# Binding a homeodomain protein around an exposed phenylalanine

A phenylalanine projects from one helix of the target, a homeodomain phBC6A51-type domain-containing protein, and all three helices of a 74-residue minibinder gather around it. Effects on binding and the structures behind them are inferred by computation here, not observed.

Target: MTRTDRHKKAMIEALNKNLGVITLACKEVGICRQTHYDWYKEDEKYRKAVDDVENIALDFAESMLHRRIKEGDTTAIIFYLKTKGKKRGYIERQELEHSGKDIIIEFKE

Starting binder: SKEDSRAMHRLLKTAVSLLDQGDDDQAMRVLEQALEDAAGNVDMELMIRAIMFMVDQRMMGIAIENGQISDANQ

Predicted structure:
């Protein structure tokens, strides 16, 4: 088993431990983020393992942020919107903003 | 304490400002500091970890879209 194989295994374990947070997992394993990106792109087995962790972590993160949004936490609202730009939620917000929907008013007030 | 809550809000607002400027790396560093400062506050720790996850996914999506190979600024 190569050093790289050990680091890949350790990274999956660290991702699980850290609820999918790449920054924290990379620190624990001692690899850079680009190394994780390269493995994700080129190693199908690694990619599938990462995707499994990320699916669970995504559900958790969205639930946590939505709870804070229901409580009127403006900071949580702003982070959710700024990071959902790579997901459909951010695109939908921009479309609603152009249409004048109440969602934007609730976030601002 | 109230002073801790104000400091936390300031850190989180700073991270938001950095995301607005496109400085996702520094925003993540500020969020790491916020996570350390939240030690012992489980609810805050969980919220900050959720935020960090979302920022990481944004950074990964951008890096993959750009085909970046050489931005390993460790």
């Amino acid at each position: 088993m190569t050093r790289t194989d050990r680091h890949k295994k350790a990274m999956i374990e660290a991702l699980n431990k850290n609820l999918g947070v790449i920054t924290l997992a990379c620190k624990e394993v001692g690899i850079c983020r680009q190394t994780h990106y390269d493995w994700y792109k080129e190693d199908e087995k690694y990619r599938k393992a990462v995707d499994d962790v990320e699916n669970i972590a995504l559900d958790f993160a969205e639930s946590m942020l939505h709870r804070r949004i229901k409580e009127g936490d403006t900071t949580a609202i702003i982070f959710y919107l700024k990071t959902k730009g790579k997901k459909r939620g951010y695109i939908e917000r921009q479309e609603l903003e152009h249409s004048g929907k109440d969602i934007i008013i609730e976030f601002k007030e | 304490s109230k002073e801790d809550s104000r400091a936390m809000h300031r850190l989180l607002k700073t991270a938001v400002s950095l995301l607005d400027q496109g400085d996702d790396d520094q925003a993540m560093r500020v969020l790491e500091q916020a996570l350390e400062d939240a030690a012992g506050n489980v609810d805050m720790e969980l919220m900050i970890r959720a935020i960090m996850f979302m920022v990481d996914q944004r950074m990964m999506g951008i890096a993959i879209e750009n085909g970046q190979i050489s931005d390993a600024n460790q």

That residue is target Phe79. The binder's third helix runs past it, crosses the target's Leu19–Leu24 stretch and continues toward target Tyr37 and Tyr40. Each step makes substitutions in the binder and is compared with the reference, the best design so far.

## Along the third helix

Step 1 is L35K+F53A. Binder Leu35 rests on target Leu24, and binder Phe53 sits among target Gly20, Ala57, Leu58 and Ala61. Predicted binding is much weaker. Lys35 still reaches Leu24, but Ala53 only grazes its surroundings. The small target residues leave a hollow that a methyl group probably cannot fill, though the lysine may share the blame.

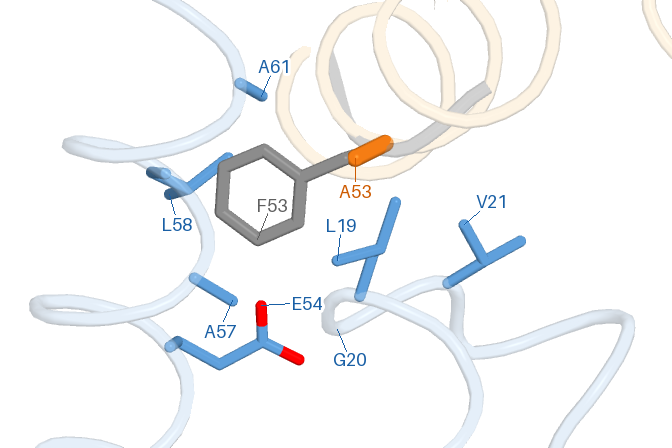
F53A near target Gly20, Ala57, Leu58 and Ala61, with the old side chain gray, the new one orange and the target's residues blue. Here and below, any dashes link polar atoms that lie close in one sampled model; the description keeps to bonds found in a majority of the models.

Step 2, L12Q+A50L+M60N, replaces binder residues lying against target Thr75 and Phe79 (Leu12), Ala61, Met64 and Leu65 (Ala50), and Tyr37 and Tyr40 (Met60). The variant ranks far lower. It has no reliable bound arrangement, so its contacts cannot be read. Two greasy side chains turn polar and a small one grows in tight quarters, and any of these could be responsible.

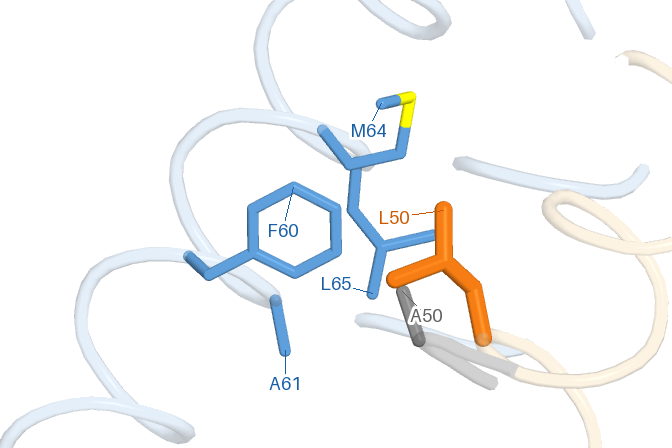
A50L laid onto the earlier design's pose, beside target Phe60, Ala61, Met64 and Leu65.

In step 3, I64M changes a binder isoleucine with no consistent target contact. The predicted effect is positive, and this becomes the reference. Met64 lies against target Tyr37 and Tyr40, while binder Arg49 picks up target Leu19. In this setting the longer, flexible side chain seems to help by reaching the aromatic rings.

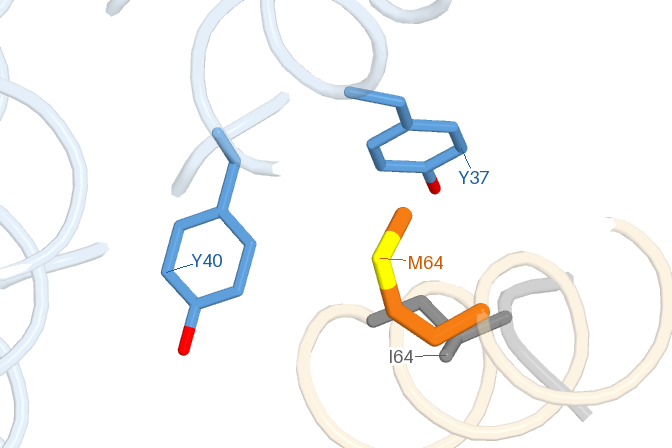
I64M with target Tyr37 and Tyr40.

Step 4 tries L19M+F53I, with binder Leu19 on target Phe79 and binder Phe53 in its hollow. The pair is computed to be strongly unfavorable. Met19 keeps Phe79; Ile53 touches target Leu19, Ala57, Leu58, Phe60 and Ala61 but leaves Gly20, and binder Met64 loses Tyr37. Hydrophobicity alone may not suffice here, since a branched side chain fits differently from a flat ring. The methionine's share is unknown.

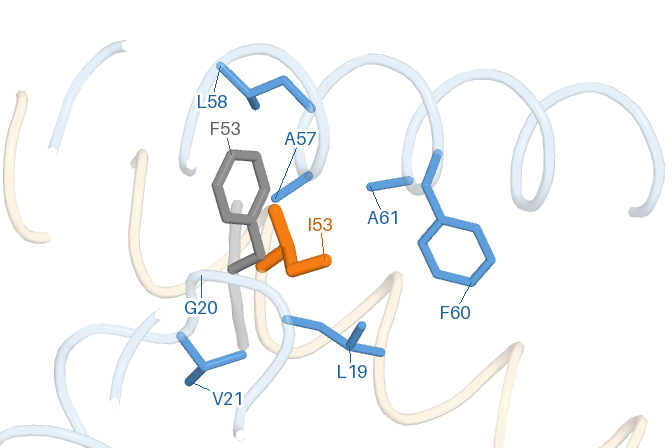
F53I among target Leu19, Gly20, Ala57, Leu58, Phe60 and Ala61.

## The first helix and the target's Thr23 patch

Step 5 makes M8I in the binder's first helix, where Met8 has no lasting contact with the target. The ranking hardly moves. Ile8 makes none either, as expected for a position that lies clear of the interface in this pose.

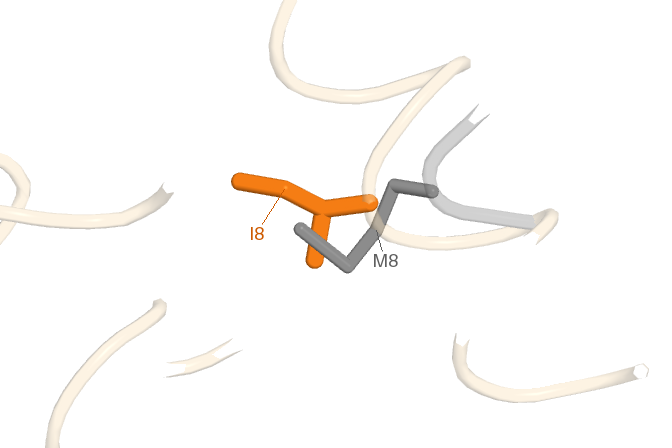
M8I, with no target residue close enough to draw.

Step 6 combines A50K+F53W+D56I. Binder Ala50 touches target Ala61 and Met64, and Phe53 occupies the hollow. Binder Asp56 hydrogen-bonds to the backbone of target Ile22 and Thr23 and to the Thr23 side chain, and forms a salt bridge with Arg33. Predicted binding is far weaker, and no dependable pose emerges. Crowding at 50 or 53 and loss of the aspartate's polar network are all plausible causes.

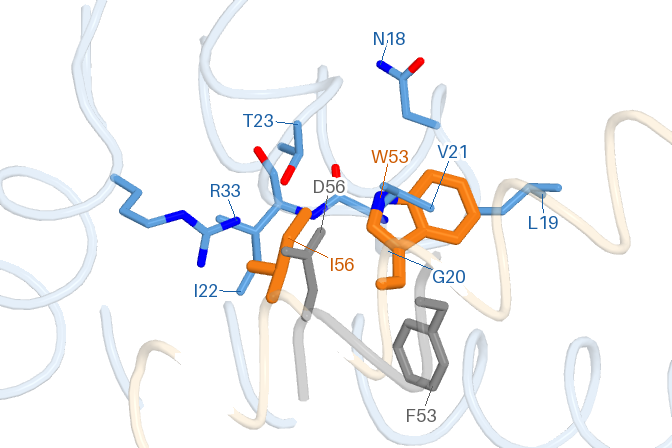
F53W+D56I laid onto the earlier design's pose, near target Gly20, Ile22, Thr23 and Arg33.

Step 7 is M28R alone, at a second-helix methionine resting on target Thr23. The design ranks much lower. Arg28 still touches Thr23 but brings its positive charge close to target Arg33, and binder Arg49 loses target Leu19. Repulsion is the likely cost, right beside the arginine that binder Asp56 pairs with.

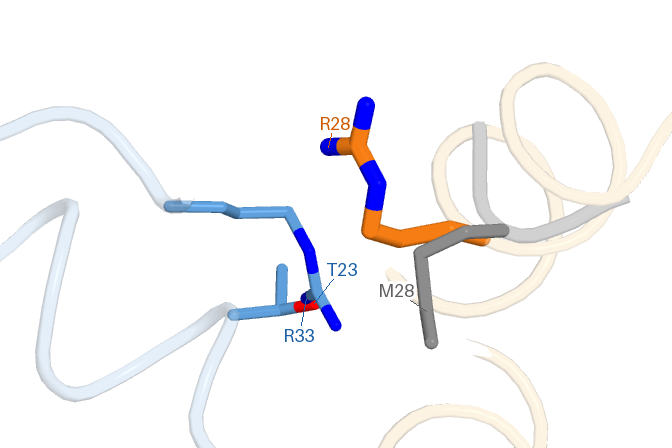
M28R with target Thr23 and Arg33.

Step 8 pairs R49K+S70D. Binder Arg49 leans on target Leu19, while Ser70, in the binder's tail, holds no steady contact. This variant ranks higher and takes over as the reference. Lys49 touches both target Leu19 and Leu24, and Asp70 stays free. The lysine's slimmer hydrocarbon stem may fit the leucines better, although the two substitutions are not tested separately.

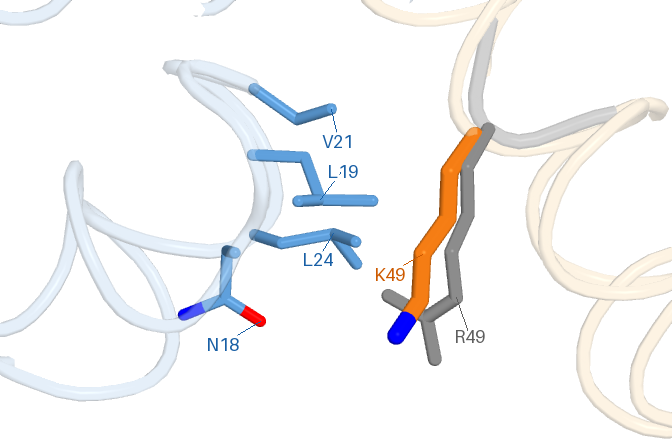
R49K beside target Asn18, Leu19, Val21 and Leu24.

## Around the target's Phe79 and Arg68

Step 9 introduces G61E+M64L. Binder Gly61 has no regular partner, and binder Met64 now lies on target Tyr37, Tyr40 and Lys41. Predicted binding is essentially unchanged, so the reference stays. Glu61 merely brushes target Lys87, and Leu64 keeps Tyr40 and Lys41. Leucine appears to be an adequate stand-in at this edge.

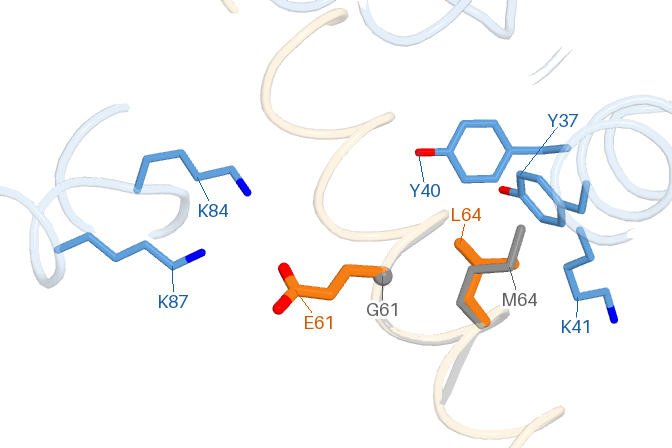
G61E+M64L near target Tyr37, Tyr40, Lys41, Lys84 and Lys87.

Step 10 is A15I+D43E+D70S. In the reference, binder Ala15 and Asp70 lack steady contacts, and binder Asp43 forms a salt bridge with target Arg67. The combination is computed to be favorable and is carried forward, returning position 70 to serine.

Ile15 reaches target Phe79, while Glu43 gives up the salt bridge and only skims target Met64. The pose shifts: binder Ser5 hydrogen-bonds to target Arg68 and binder Met8 settles against it, while binder Leu46 leaves target Met64 and binder Met54 leaves Leu65. Fuller coverage of Phe79 is an attractive explanation, but the gain belongs to the set.

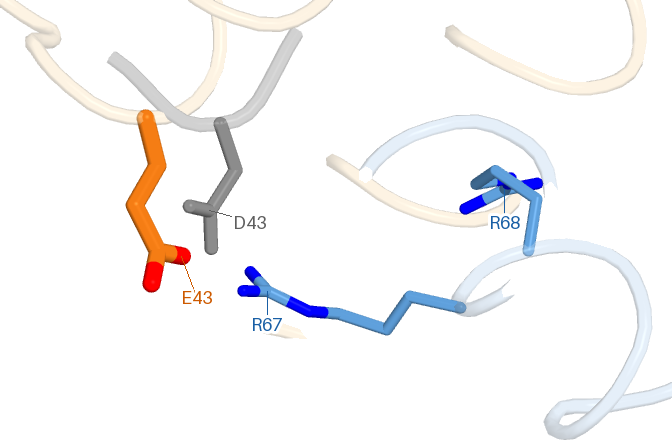
D43E with target Arg67 and Arg68.

Step 11, I51M+M54D, alters binder Ile51, on target Phe79, and binder Met54, nestled among target Leu58, Ala61, Phe79, Tyr80, Thr83 and Lys84. It ranks about level with the reference and is not kept. Met51 retains Phe79, and Asp54 touches only Phe79 and Thr83. Binder Leu19 gains target Lys82, and binder Ala50 gains Phe60. A charge in so hydrophobic a spot would ordinarily be costly, and the contacts do not really explain the tolerance.

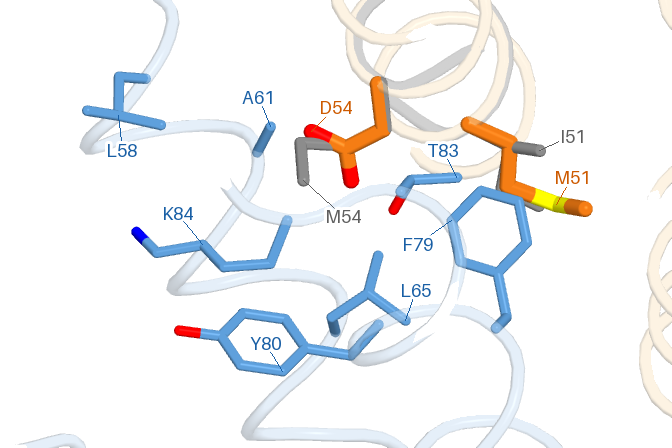
I51M+M54D among target Leu58, Ala61, Phe79, Tyr80, Thr83 and Lys84.

With step 12, M8E replaces the binder methionine that now lies along target Arg68. The predicted effect is neutral. Glu8 forms a salt bridge with that arginine, but an exposed ion pair competes with water and may be worth no more than the packing it replaces.

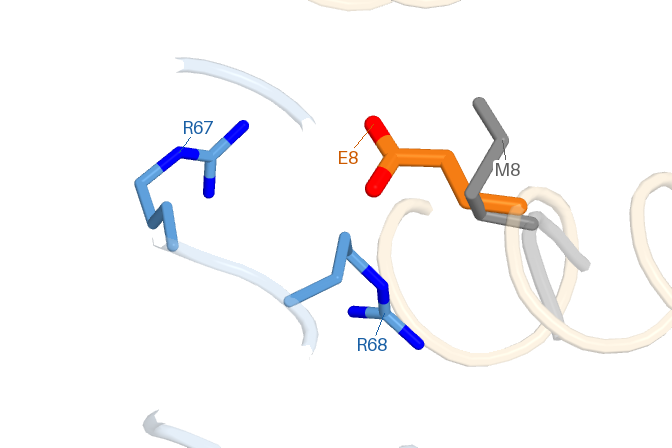
M8E beside target Arg67 and Arg68.

## The flanks of the interface

Step 13 applies L46K+M64R+I69L. Binder Leu46 touches target Phe60, binder Met64 touches Tyr40, and binder Ile69 has no stable contact. Predicted binding is weaker. Lys46 stays on Phe60, Arg64 scarcely meets Tyr40, and Leu69 remains free. Binder His9 also loses its packing with target Asp73, as does binder Asp56 with Thr23. Positive charges at two nonpolar contacts are the likelier culprits.

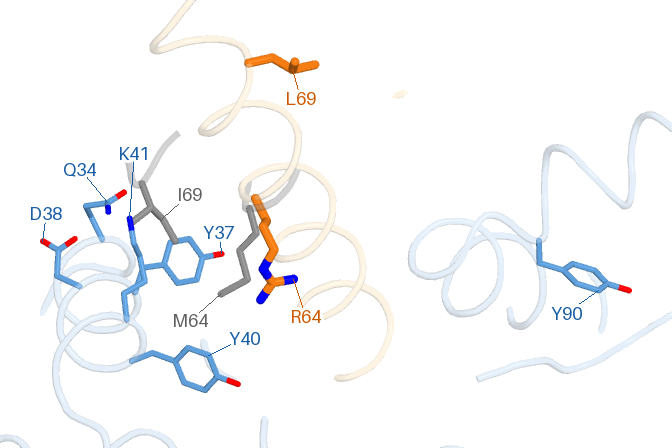
M64R+I69L near target Tyr37, Tyr40, Lys41 and Tyr90.

Step 14 makes H9N+L46V+D56F. Binder His9 hydrogen-bonds to target Asp73, Leu46 lies on target Phe60, and Asp56 holds its network with target Ile22, Thr23 and Arg33. The predicted effect is strongly negative.

Asn9 makes only glancing contact, Val46 keeps Phe60, and Phe56 rests on Ile22 without the hydrogen bonds or salt bridge. Binder Ser5 and Met28 lose target Arg68 and Thr23 respectively, and new contacts, including binder Lys49 with target Asn18, do not compensate. I suspect the aspartate most, since a phenyl ring cannot satisfy the polar groups it served.

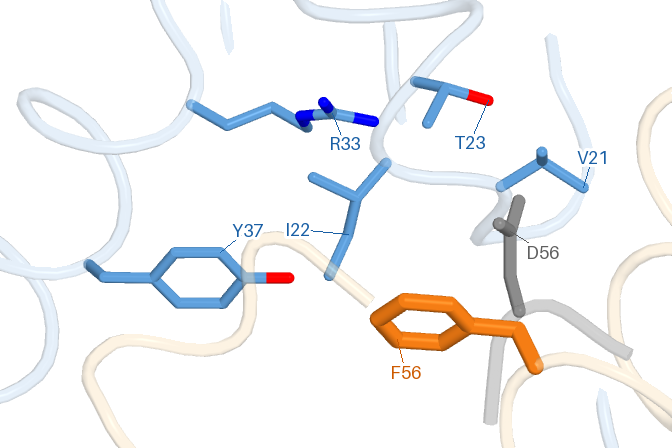
D56F with target Val21, Ile22, Thr23, Arg33 and Tyr37.

Step 15, I15L, swaps the binder isoleucine on target Phe79 for its isomer. The two designs rank about equally, and isoleucine stays. Leu15 also reaches the ring, suggesting that the branching pattern matters little here.

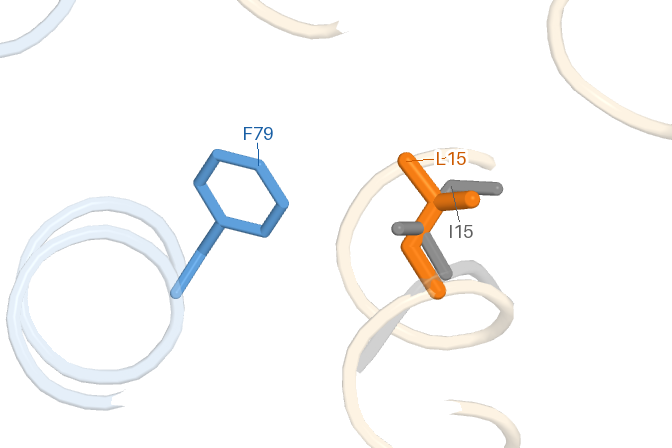
I15L against target Phe79.

In step 16, M64I+I69L changes binder Met64, on target Tyr40, and the uninvolved binder Ile69. Predicted binding holds steady. Ile64 touches target Tyr90 instead, and Leu69 finds no partner. Isoleucine is the starting residue at 64, so methionine's advantage in step 3 seems to depend on the surrounding sequence or pose.

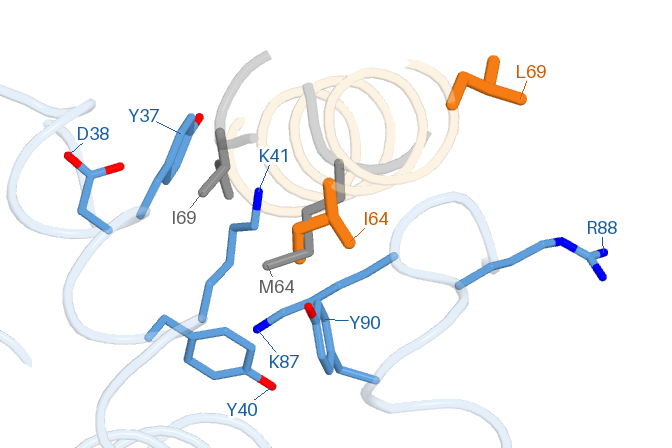
M64I+I69L near target Tyr37, Tyr40, Lys41 and Tyr90.

Step 17 tries M64L+I69L, again from a binder Met64 on target Tyr40 and a free Ile69. The ranking shows no real difference. Leu64 meets target Tyr40, Lys41 and Tyr90, and binder Met60 adds target His36, so extra contacts need not bring a gain. With I69L tolerated in both pairs, the loss in step 13 more probably comes from Lys46, Arg64 or both.

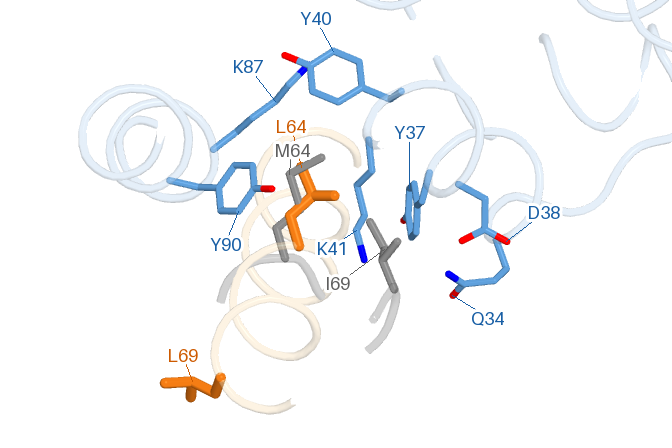
M64L+I69L beside target Tyr37, Tyr40, Lys41, Lys87 and Tyr90.

Step 18 is H9S, removing the binder histidine that leans on and hydrogen-bonds to target Asp73. The substitution is computed to be neutral and is not adopted. Ser9 only brushes target Arg68 and Asp73. That hydrogen bond appears dispensable, which points to positions 46 and 56 for the loss in step 14.

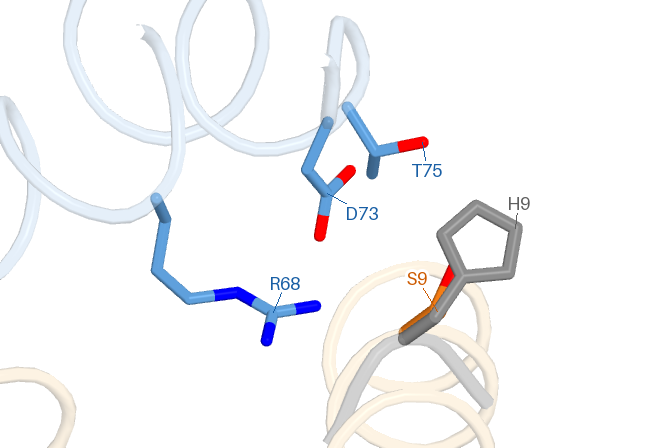
H9S near target Arg68, Asp73 and Thr75.

## What the target asks of a binder

The best design overall comes from step 10 and carries A15I+D43E+R49K+I64M. It ranks far higher than the start, with a confidently predicted interface.

Final binder: SKEDSRAMHRLLKTIVSLLDQGDDDQAMRVLEQALEDAAGNVEMELMIKAIMFMVDQRMMGIAMENGQISDANQ

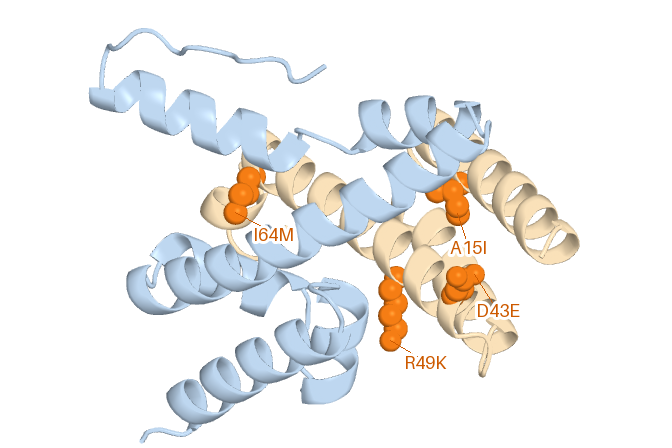
The whole final complex, with the target pale blue, the binder pale orange and the side chains that differ from the start as orange spheres.

The predictions favor a nonpolar collar around target Phe79, supplied by binder positions 12, 15, 16, 19, 51 and 55, with isoleucine or leucine at 15. They also favor keeping binder Phe53 in the hollow by target Gly20, Ala57, Leu58 and Ala61, a small Ala50 nearby, and Asp56 against target Ile22, Thr23 and Arg33. Every variant that changes 50, 53 or 56 ranks far lower, although each carries other substitutions too.

At the margins, the favored design has Lys49 along target Leu19 and Leu24, and hydrophobic residues at binder 46, 60 and 64 facing target Phe60, Tyr37 and Tyr40. Methionine, leucine and isoleucine all serve at 64 in the later designs. Binder positions 8, 9 and 69 are forgiving, and even the well-enclosed 54 accepts aspartate alongside Met51.

The clearest thing to avoid is a positive charge at binder 28, next to target Arg33. On less direct evidence, the predictions also discourage positive charges at 46 and 64, reshaping the ring at 53, and trading the carboxylate at 56 for hydrophobic bulk.